User: The target is a bacterial DUF4259 domain-containing protein.

Target sequence: MGDWGNNPWDNDAAADWFHRFWSDTDKSNFEFLISEINNFNPDTDRYDAVRAACYILQTLGIPHVWPVKHLDILKETLEKALLILTNMINPPNDKWLFLEDCDDEMLHAISEQITAIKLRLEELA

Starting minibinder: GEELRRAARRLQALYELLKALMAAYAKSRALGADEEVFRALREILPDAFEEFEAEAENLRRLLREELRGDGLVEFFRRFRR

Predicted structure:
């Protein structure tokens, strides 16, 4: 099966994303995260993967912790993450119908991520 | 402060723990490990993520209380980059 709960880490797609994020590859791991969020394409990309990226962002997305070289796009990345997660809950078109078969527990889990991202944005204001 | 530095070290340790657990999960999949191994990892991961999240919240609280912690930001960044 591919998942075992509704948290951002409770599925194989998220596990794959975290592994890539933390692997020592040619890219900095935060460039990989930023690209996942800022270049998210609902036609081709996995909603579980971008949820995992948003989890790292909601947790570490404060100026005192975030990598200095990416501070200039931190707010933009948070804003995009908020838009992506909001579109999962309230799809603007058929491309965003990821949660059609999900229960209320999944909607709640994503809503908690939205709340956390909003808090990070308020802390930047 | 000393409390802020301690929180930053704990958060870094939990970050590295998550990295190690996810590497173990990926390697177990590549090697075709028994379902028992995956079940055990799936039981550990929620606790590790919950501790990571809690320590990040603790760090955020301490930063709000101590203000102007630019030295701490450099400390945490050095451990990651």
């Amino acid at each position: 099966m591919g998942d075992w709960g509704n948290n951002p880490w409770d599925n194989d797609a998220a596990a794959d994303w975290f592994h890539r994020f933390w692997s020592d590859t040619d890219k900095s791991n935060f460039e990989f995260l930023i690209s996942e969020i800022n270049n998210f394409n609902p036609d081709t990309d996995r909603y579980d993967a971008v949820r995992a990226a948003c989890y790292i962002l909601q947790t570490l997305g404060i100026p005192h912790v975030w990598p200095v070289k990416h501070l200039d796009i931190l707010k933009e990345t948070l804003e995009k993450a908020l838009l992506i997660l909001t579109n999962m809950i309230n799809p603007p078109n058929d491309k965003w119908l990821f949660l059609e078969d999900c229960d209320d527990e999944m909607l709640h889990a994503i809503s908690e991520q939205i709340t956390a991202i909003k808090l990070r944005l308020e802390e930047l204001a | 402060g000393e409390e802020l530095r301690r929180a930053a070290r704990r958060l870094q340790a939990l970050y590295e723990l998550l990295k190690a657990l996810m590497a173990a999960y990926a390697k177990s999949r590549a090697l075709g490990a028994d379902e028992e191994v995956f079940r055990a990892l799936r039981e550990i991961l929620p606790d590790a993520f919950e501790e990571f999240e809690a320590e990040a919240e603790n760090l955020r609280r301490l930063l709000r209380e101590e203000l102007r912690g630019d030295g701490l930001v450099e400390f945490f960044r050095r451990f990651r980059r």

Advisor: Every structure and binding verdict here comes from computation, not experiment.

User: Do the binder substitutions K19D, E53P and R77H strengthen, weaken or preserve binding?

Advisor: They weaken it greatly, by this estimate. Lys19 in helix 1 lay against target Trp22, Glu53 in helix 2 grazed target Trp9 and Tyr55, and loop Arg77 had no steady partner. The mutant cannot be placed reliably, leaving the cause unclear.

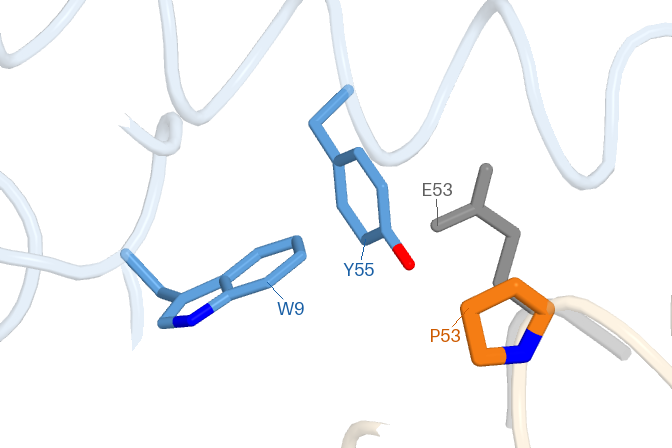
E53P overlaid on the baseline pose near target Trp9 and Tyr55, with the old side chain gray, the new orange and target residues blue. These views use one predicted model apiece and draw its polar contacts as dashes; the text goes by what most predictions agree on, which may be fewer bonds.

User: What do F49Y, R60L and R80H do to affinity?

Advisor: They sharply lower predicted affinity, and the pose becomes uncertain. In helix 2, Phe49 nestled among target Trp9, Phe18 and Tyr55, where an added hydroxyl may fit poorly. Arg60 hydrogen-bonded to the target's Thr59 backbone, which leucine's side chain cannot do. Loop Arg80 had no lasting contact.

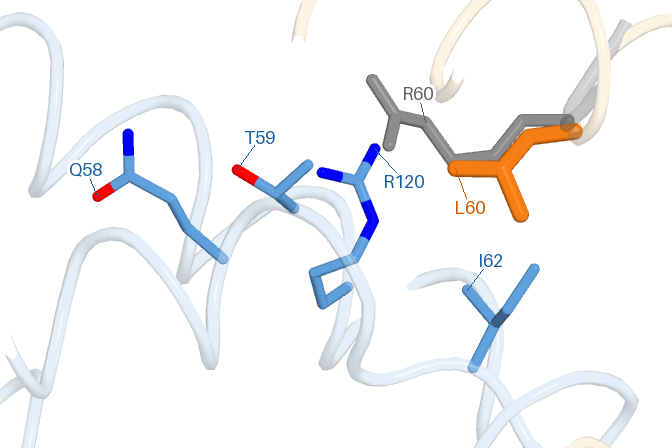
R60L overlaid on the baseline pose near target Thr59, Ile62 and Arg120.

User: Are Y15W, M22I and R80F an upgrade over the baseline?

Advisor: No, a large predicted downgrade, with no dependable pose. In helix 1, Tyr15 touched target Phe21, Trp22 and Leu60 and hydrogen-bonded to Trp22 and Asn29, while Met22 met target Ala15, Phe18 and Trp22. Bulkier tryptophan or branched isoleucine might spoil that fit.

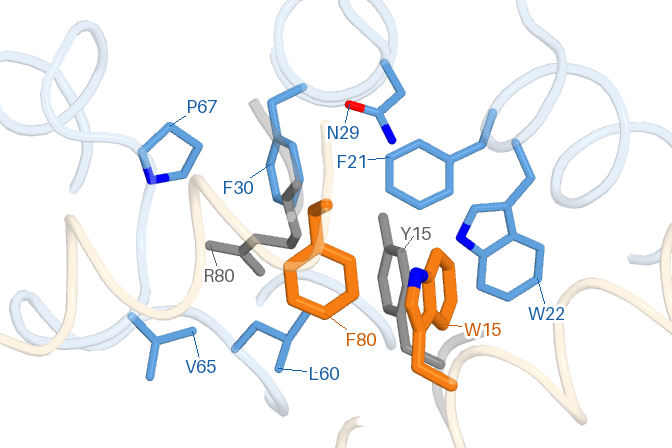
Y15W and R80F overlaid on the baseline pose near target Trp22, Asn29 and Phe30.

User: Are K19G and R78N neutral for binding?

Advisor: No, they are predicted to help, and this mutant becomes the baseline. Gly19 only brushes target Trp22, and loop position 78 stays unengaged. Binder Arg29 gains a salt bridge to target Asp12, while Tyr15 loses its hydrogen bond to Trp22. Extra room beside that ring may help, though neither substitution is isolated.

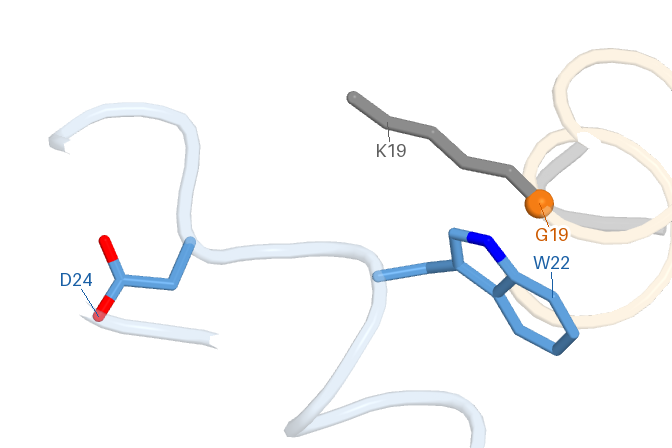
K19G beside target Trp22 and Asp24.

User: Would F52W, L63K and R80K make the binder better?

Advisor: Probably not; it looks far worse. In helix 2, Trp52 keeps phenylalanine's contacts with target Tyr55, Thr59 and Leu60 and adds a hydrogen bond to Thr59, while Lys63 still meets target His64. But position 80 loses the target Val68 contact it has in this baseline, and binder Tyr15 loses Leu60, perhaps crowded by the larger ring.

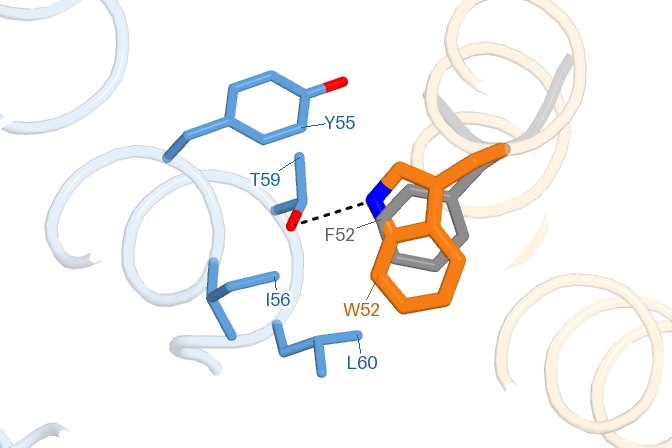
F52W against target Tyr55, Thr59 and Leu60.

User: Do G19V, R29H and L72H weaken the interaction?

Advisor: Yes, severely in the prediction, and no clear pose emerges. Histidine probably cannot replace Arg29's salt bridges from helix 1 to target Asp12 and Asp16. Valine adds bulk beside target Trp22, and loop Leu72, which rested on target His64, turns polar.

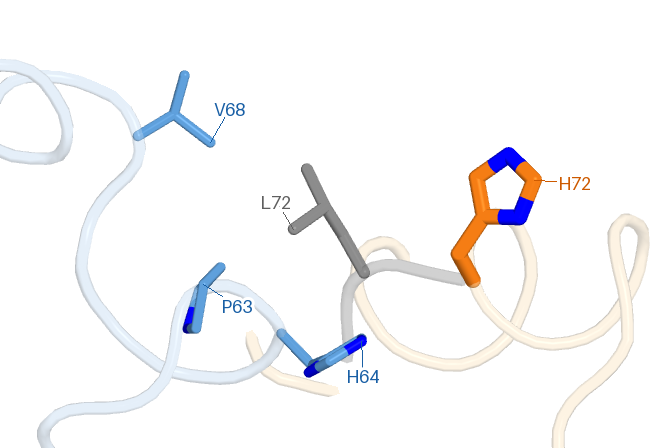
L72H overlaid on the baseline pose near target Pro63, His64 and Val68.

User: What's your estimate for E50R, G69E and R81N?

Advisor: They strengthen predicted binding and are carried forward. Glu50 in helix 2 had no steady partner, whereas Arg50 hydrogen-bonds to target Asn7 and lies against Trp9, plausibly because arginine is long and pairs well with aromatic rings. Loop position 69 stays unengaged, and loop position 81 loses a faint touch on target Lys27.

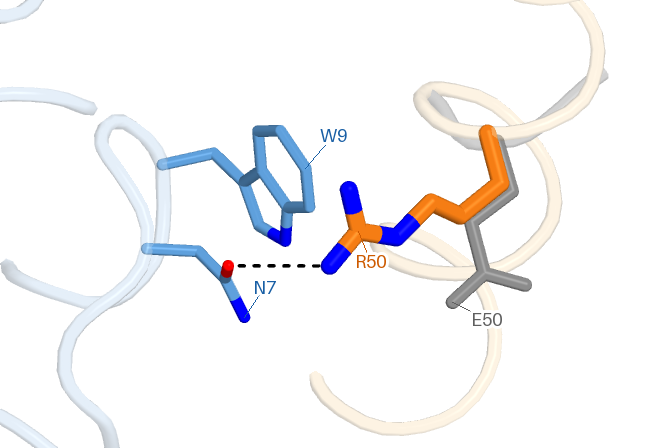
E50R beside target Asn7 and Trp9.

User: How do A26V and R80F affect affinity?

Advisor: Predicted affinity holds about steady, so the baseline stays. Val26 in helix 1 keeps target His19 and adds Ala15. Phe80 reaches target Phe30, Leu60 and Val65, where arginine had no stable hold. The contacts don't explain why this extra nonpolar packing brings no gain.

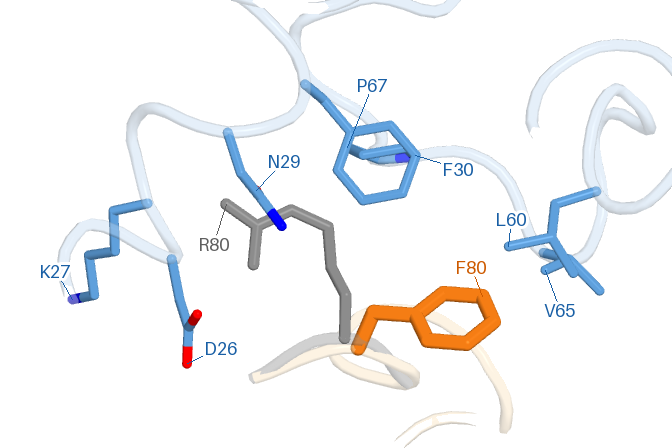
R80F near target Phe30, Leu60 and Val65.

User: Are Y15F, L18A and E53K an upgrade?

Advisor: No, a steep predicted downgrade. Phe15 keeps its packing but lacks the hydroxyl to bond with target Asn29, and Ala18 offers target Trp22 less surface than leucine. Lys53 loses glutamate's hydrogen bond to target Tyr55, and binder Arg50 lets go of Asn7 and Trp9. New contacts, including a salt bridge from binder Glu57 to target Arg120, apparently don't compensate.

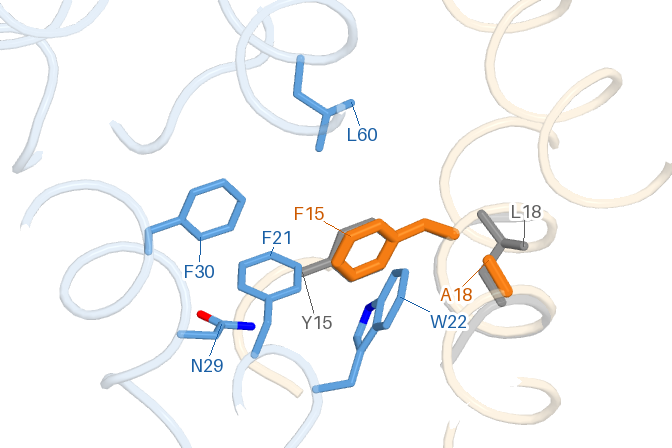
Y15F and L18A near target Phe21, Trp22 and Asn29.

User: Is the mutant with F52V, R64M and R80T neutral?

Advisor: No, it is predicted to be highly detrimental, without a trustworthy pose. Valine is probably too short to span target Tyr55, Thr59 and Leu60 as Phe52 did. Arg64 in helix 2 only skimmed target Glu123, and Arg80 had no steady partner.

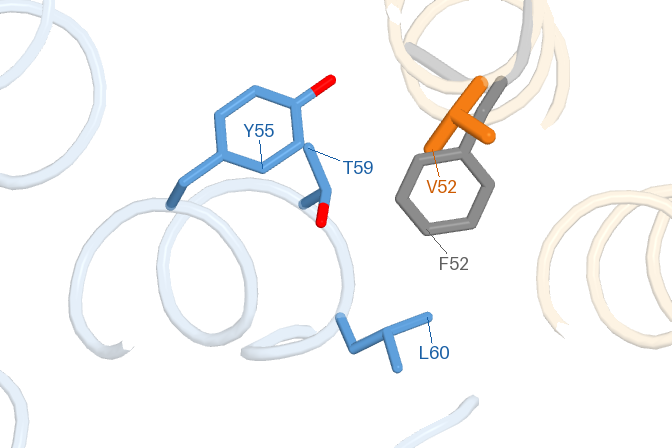
F52V near target Tyr55, Thr59 and Leu60.

User: Would E53M and A56E improve the binder?

Advisor: Probably not; it looks much worse and cannot be placed confidently. Methionine gives up Glu53's hydrogen bond to target Tyr55. Ala56 in helix 2 sat just beside target Thr59, so a larger, charged glutamate may not fit.

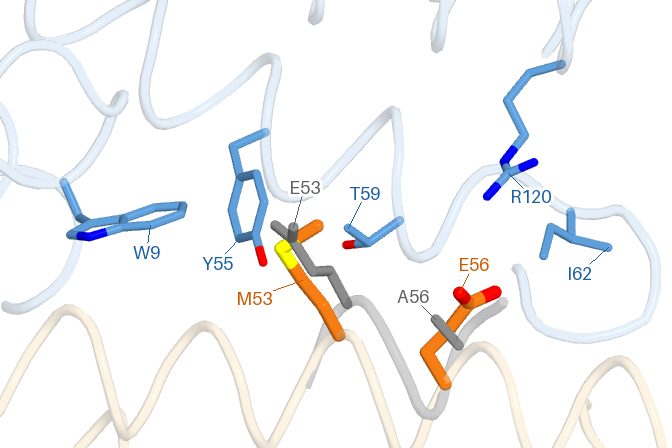
E53M and A56E near target Tyr55 and Thr59.

User: Do G19Y, Y25V and F76A weaken the interaction?

Advisor: Yes, the modelled interaction is far weaker and the pose uncertain. Tyr25 in helix 1 hydrogen-bonded to target Asp12 and covered Ala15; valine lacks both hydroxyl and reach. Tyr19 may crowd target Trp22. Loop Phe76 had no steady contact in this baseline.

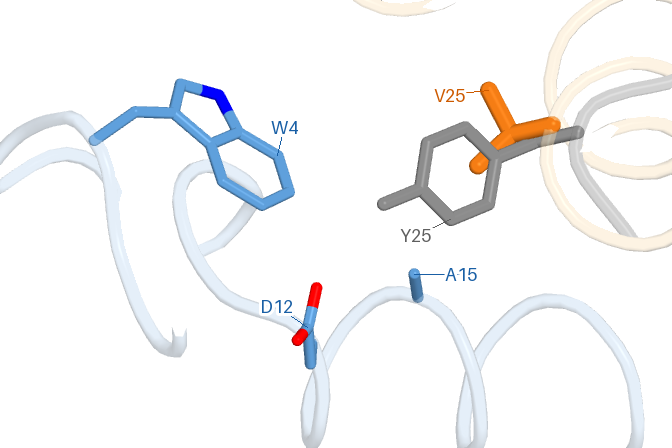
Y25V near target Trp4, Asp12 and Ala15.

User: Do Y25W, R29I and F49R strengthen, weaken or preserve binding?

Advisor: They weaken it drastically, by this estimate, leaving no reliable pose. Trp25 drops the hydroxyl that bonded to target Asp12, and Ile29 cannot form a salt bridge with Asp16. Arg49 would bring charge among target Trp9, Phe18, Trp22 and Tyr55. Any of these could be responsible.

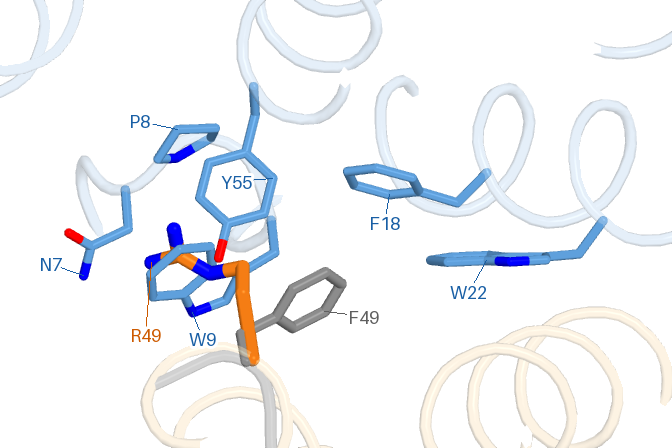
F49R overlaid on the baseline pose near target Trp9, Phe18, Trp22 and Tyr55.

User: What do A23L, A26Q and R42W do to affinity?

Advisor: They lower predicted affinity substantially. Leu23 in helix 1 only grazes target His19 and Ser23, and Trp42 in helix 2 meets target Trp4 as arginine did. Gln26 adds hydrogen bonds to target Asp16 and the Ala15 backbone. However, binder Arg50 loses Asn7 and Trp9, and Glu53 its bond to Tyr55, suggesting the added bulk shifts helix 2.

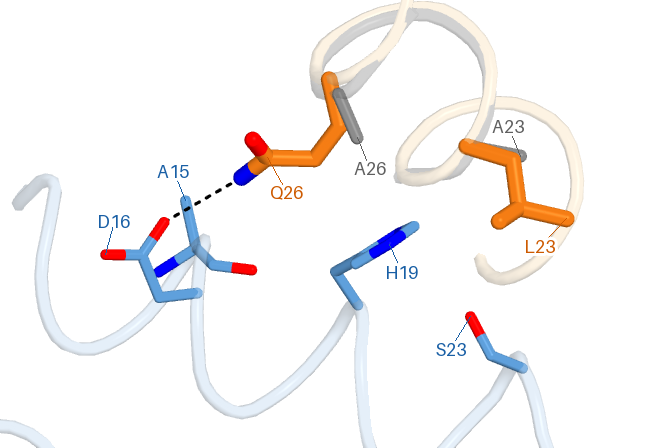
A26Q and A23L near target Ala15, Asp16, His19 and Ser23.

User: Are A23D, P46G and E53P an upgrade?

Advisor: Yes, a predicted upgrade, and the new baseline. Positions 23 and 46 still only brush target His19 and Trp9, respectively. Pro53 rests on target Tyr55 without glutamate's hydrogen bond. Binder Ala56 settles on Thr59, and Arg60 trades its bond to that residue's backbone for a salt bridge with target Glu123, while Arg50 loses Asn7. Moving the proline may reseat helix 2. E53P also appeared in the first mutant, so its effect seems to depend on context.

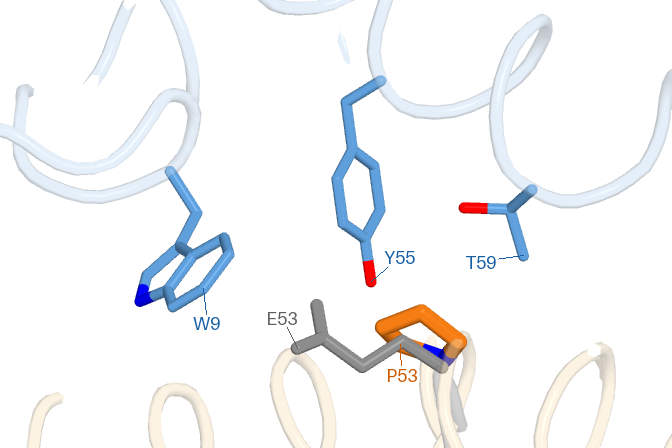
E53P beside target Trp9, Tyr55 and Thr59.

User: Are A26V, L67V and R80F neutral?

Advisor: No, they are predicted to be detrimental. Val26 keeps target His19, but Val67 in helix 2 loses leucine's contact with target His64. Phe80 gains nonpolar packing at the cost of Arg80's hydrogen bonds, in this baseline, to the target's Val65 and Trp66 backbone. A26V with R80F was neutral earlier, so L67V is a suspect, though the baseline has changed.

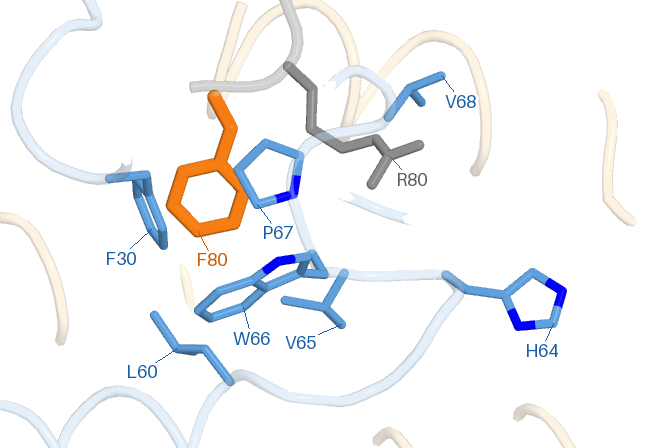
R80F near target Phe30, Val65, Trp66 and Pro67.

User: Which design is best overall, and what does this target want?

Advisor: The best carries K19G, A23D, P46G, E50R, E53P, G69E, R78N and R81N. It has a confident modelled interface and is predicted to bind far better than the start.

Its sequence: GEELRRAARRLQALYELLGALMDAYAKSRALGADEEVFRALREILGDAFREFPAEAENLRRLLREELREDGLVEFFRNFRN

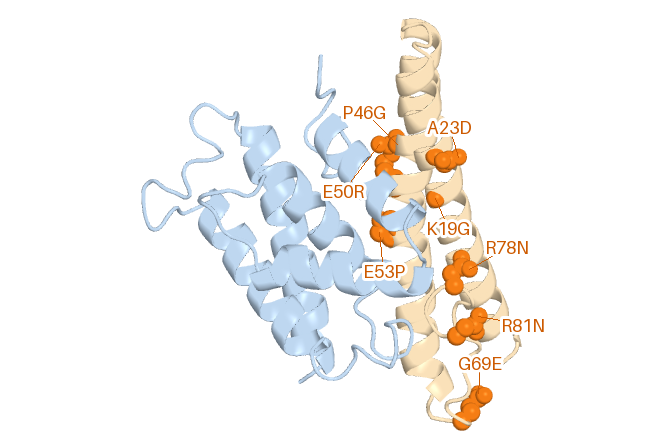
The final complex, with the target pale blue, the binder pale orange and side chains differing from the start as orange spheres.

Because substitutions came in groups, single-position preferences are inferences. The predictions favor a nonpolar core, with binder Tyr15, Leu18 and Met22 around target Trp22, Phe49 in the aromatic patch of Trp9, Phe18 and Tyr55, and Phe52 over Thr59 and Leu60.

Around it, they favor hydroxyls on binder Tyr15 and Tyr25 for target Asn29 and Asp12, and leucines at 63 and 67 against target His64. Arginines at 29, 50, 60 and 80 suit target Asp16, Trp9, Glu123 and the Val65–Trp66 backbone, respectively. Binder positions 19 and 56 appear best kept small, and proline fits at 53 alongside Gly46 and Asp23.

They disfavor resizing or charging the core, removing those hydroxyls, and replacing Arg29 or Arg60. Extra contacts alone are no sign of better predicted binding, especially when established ones slip elsewhere.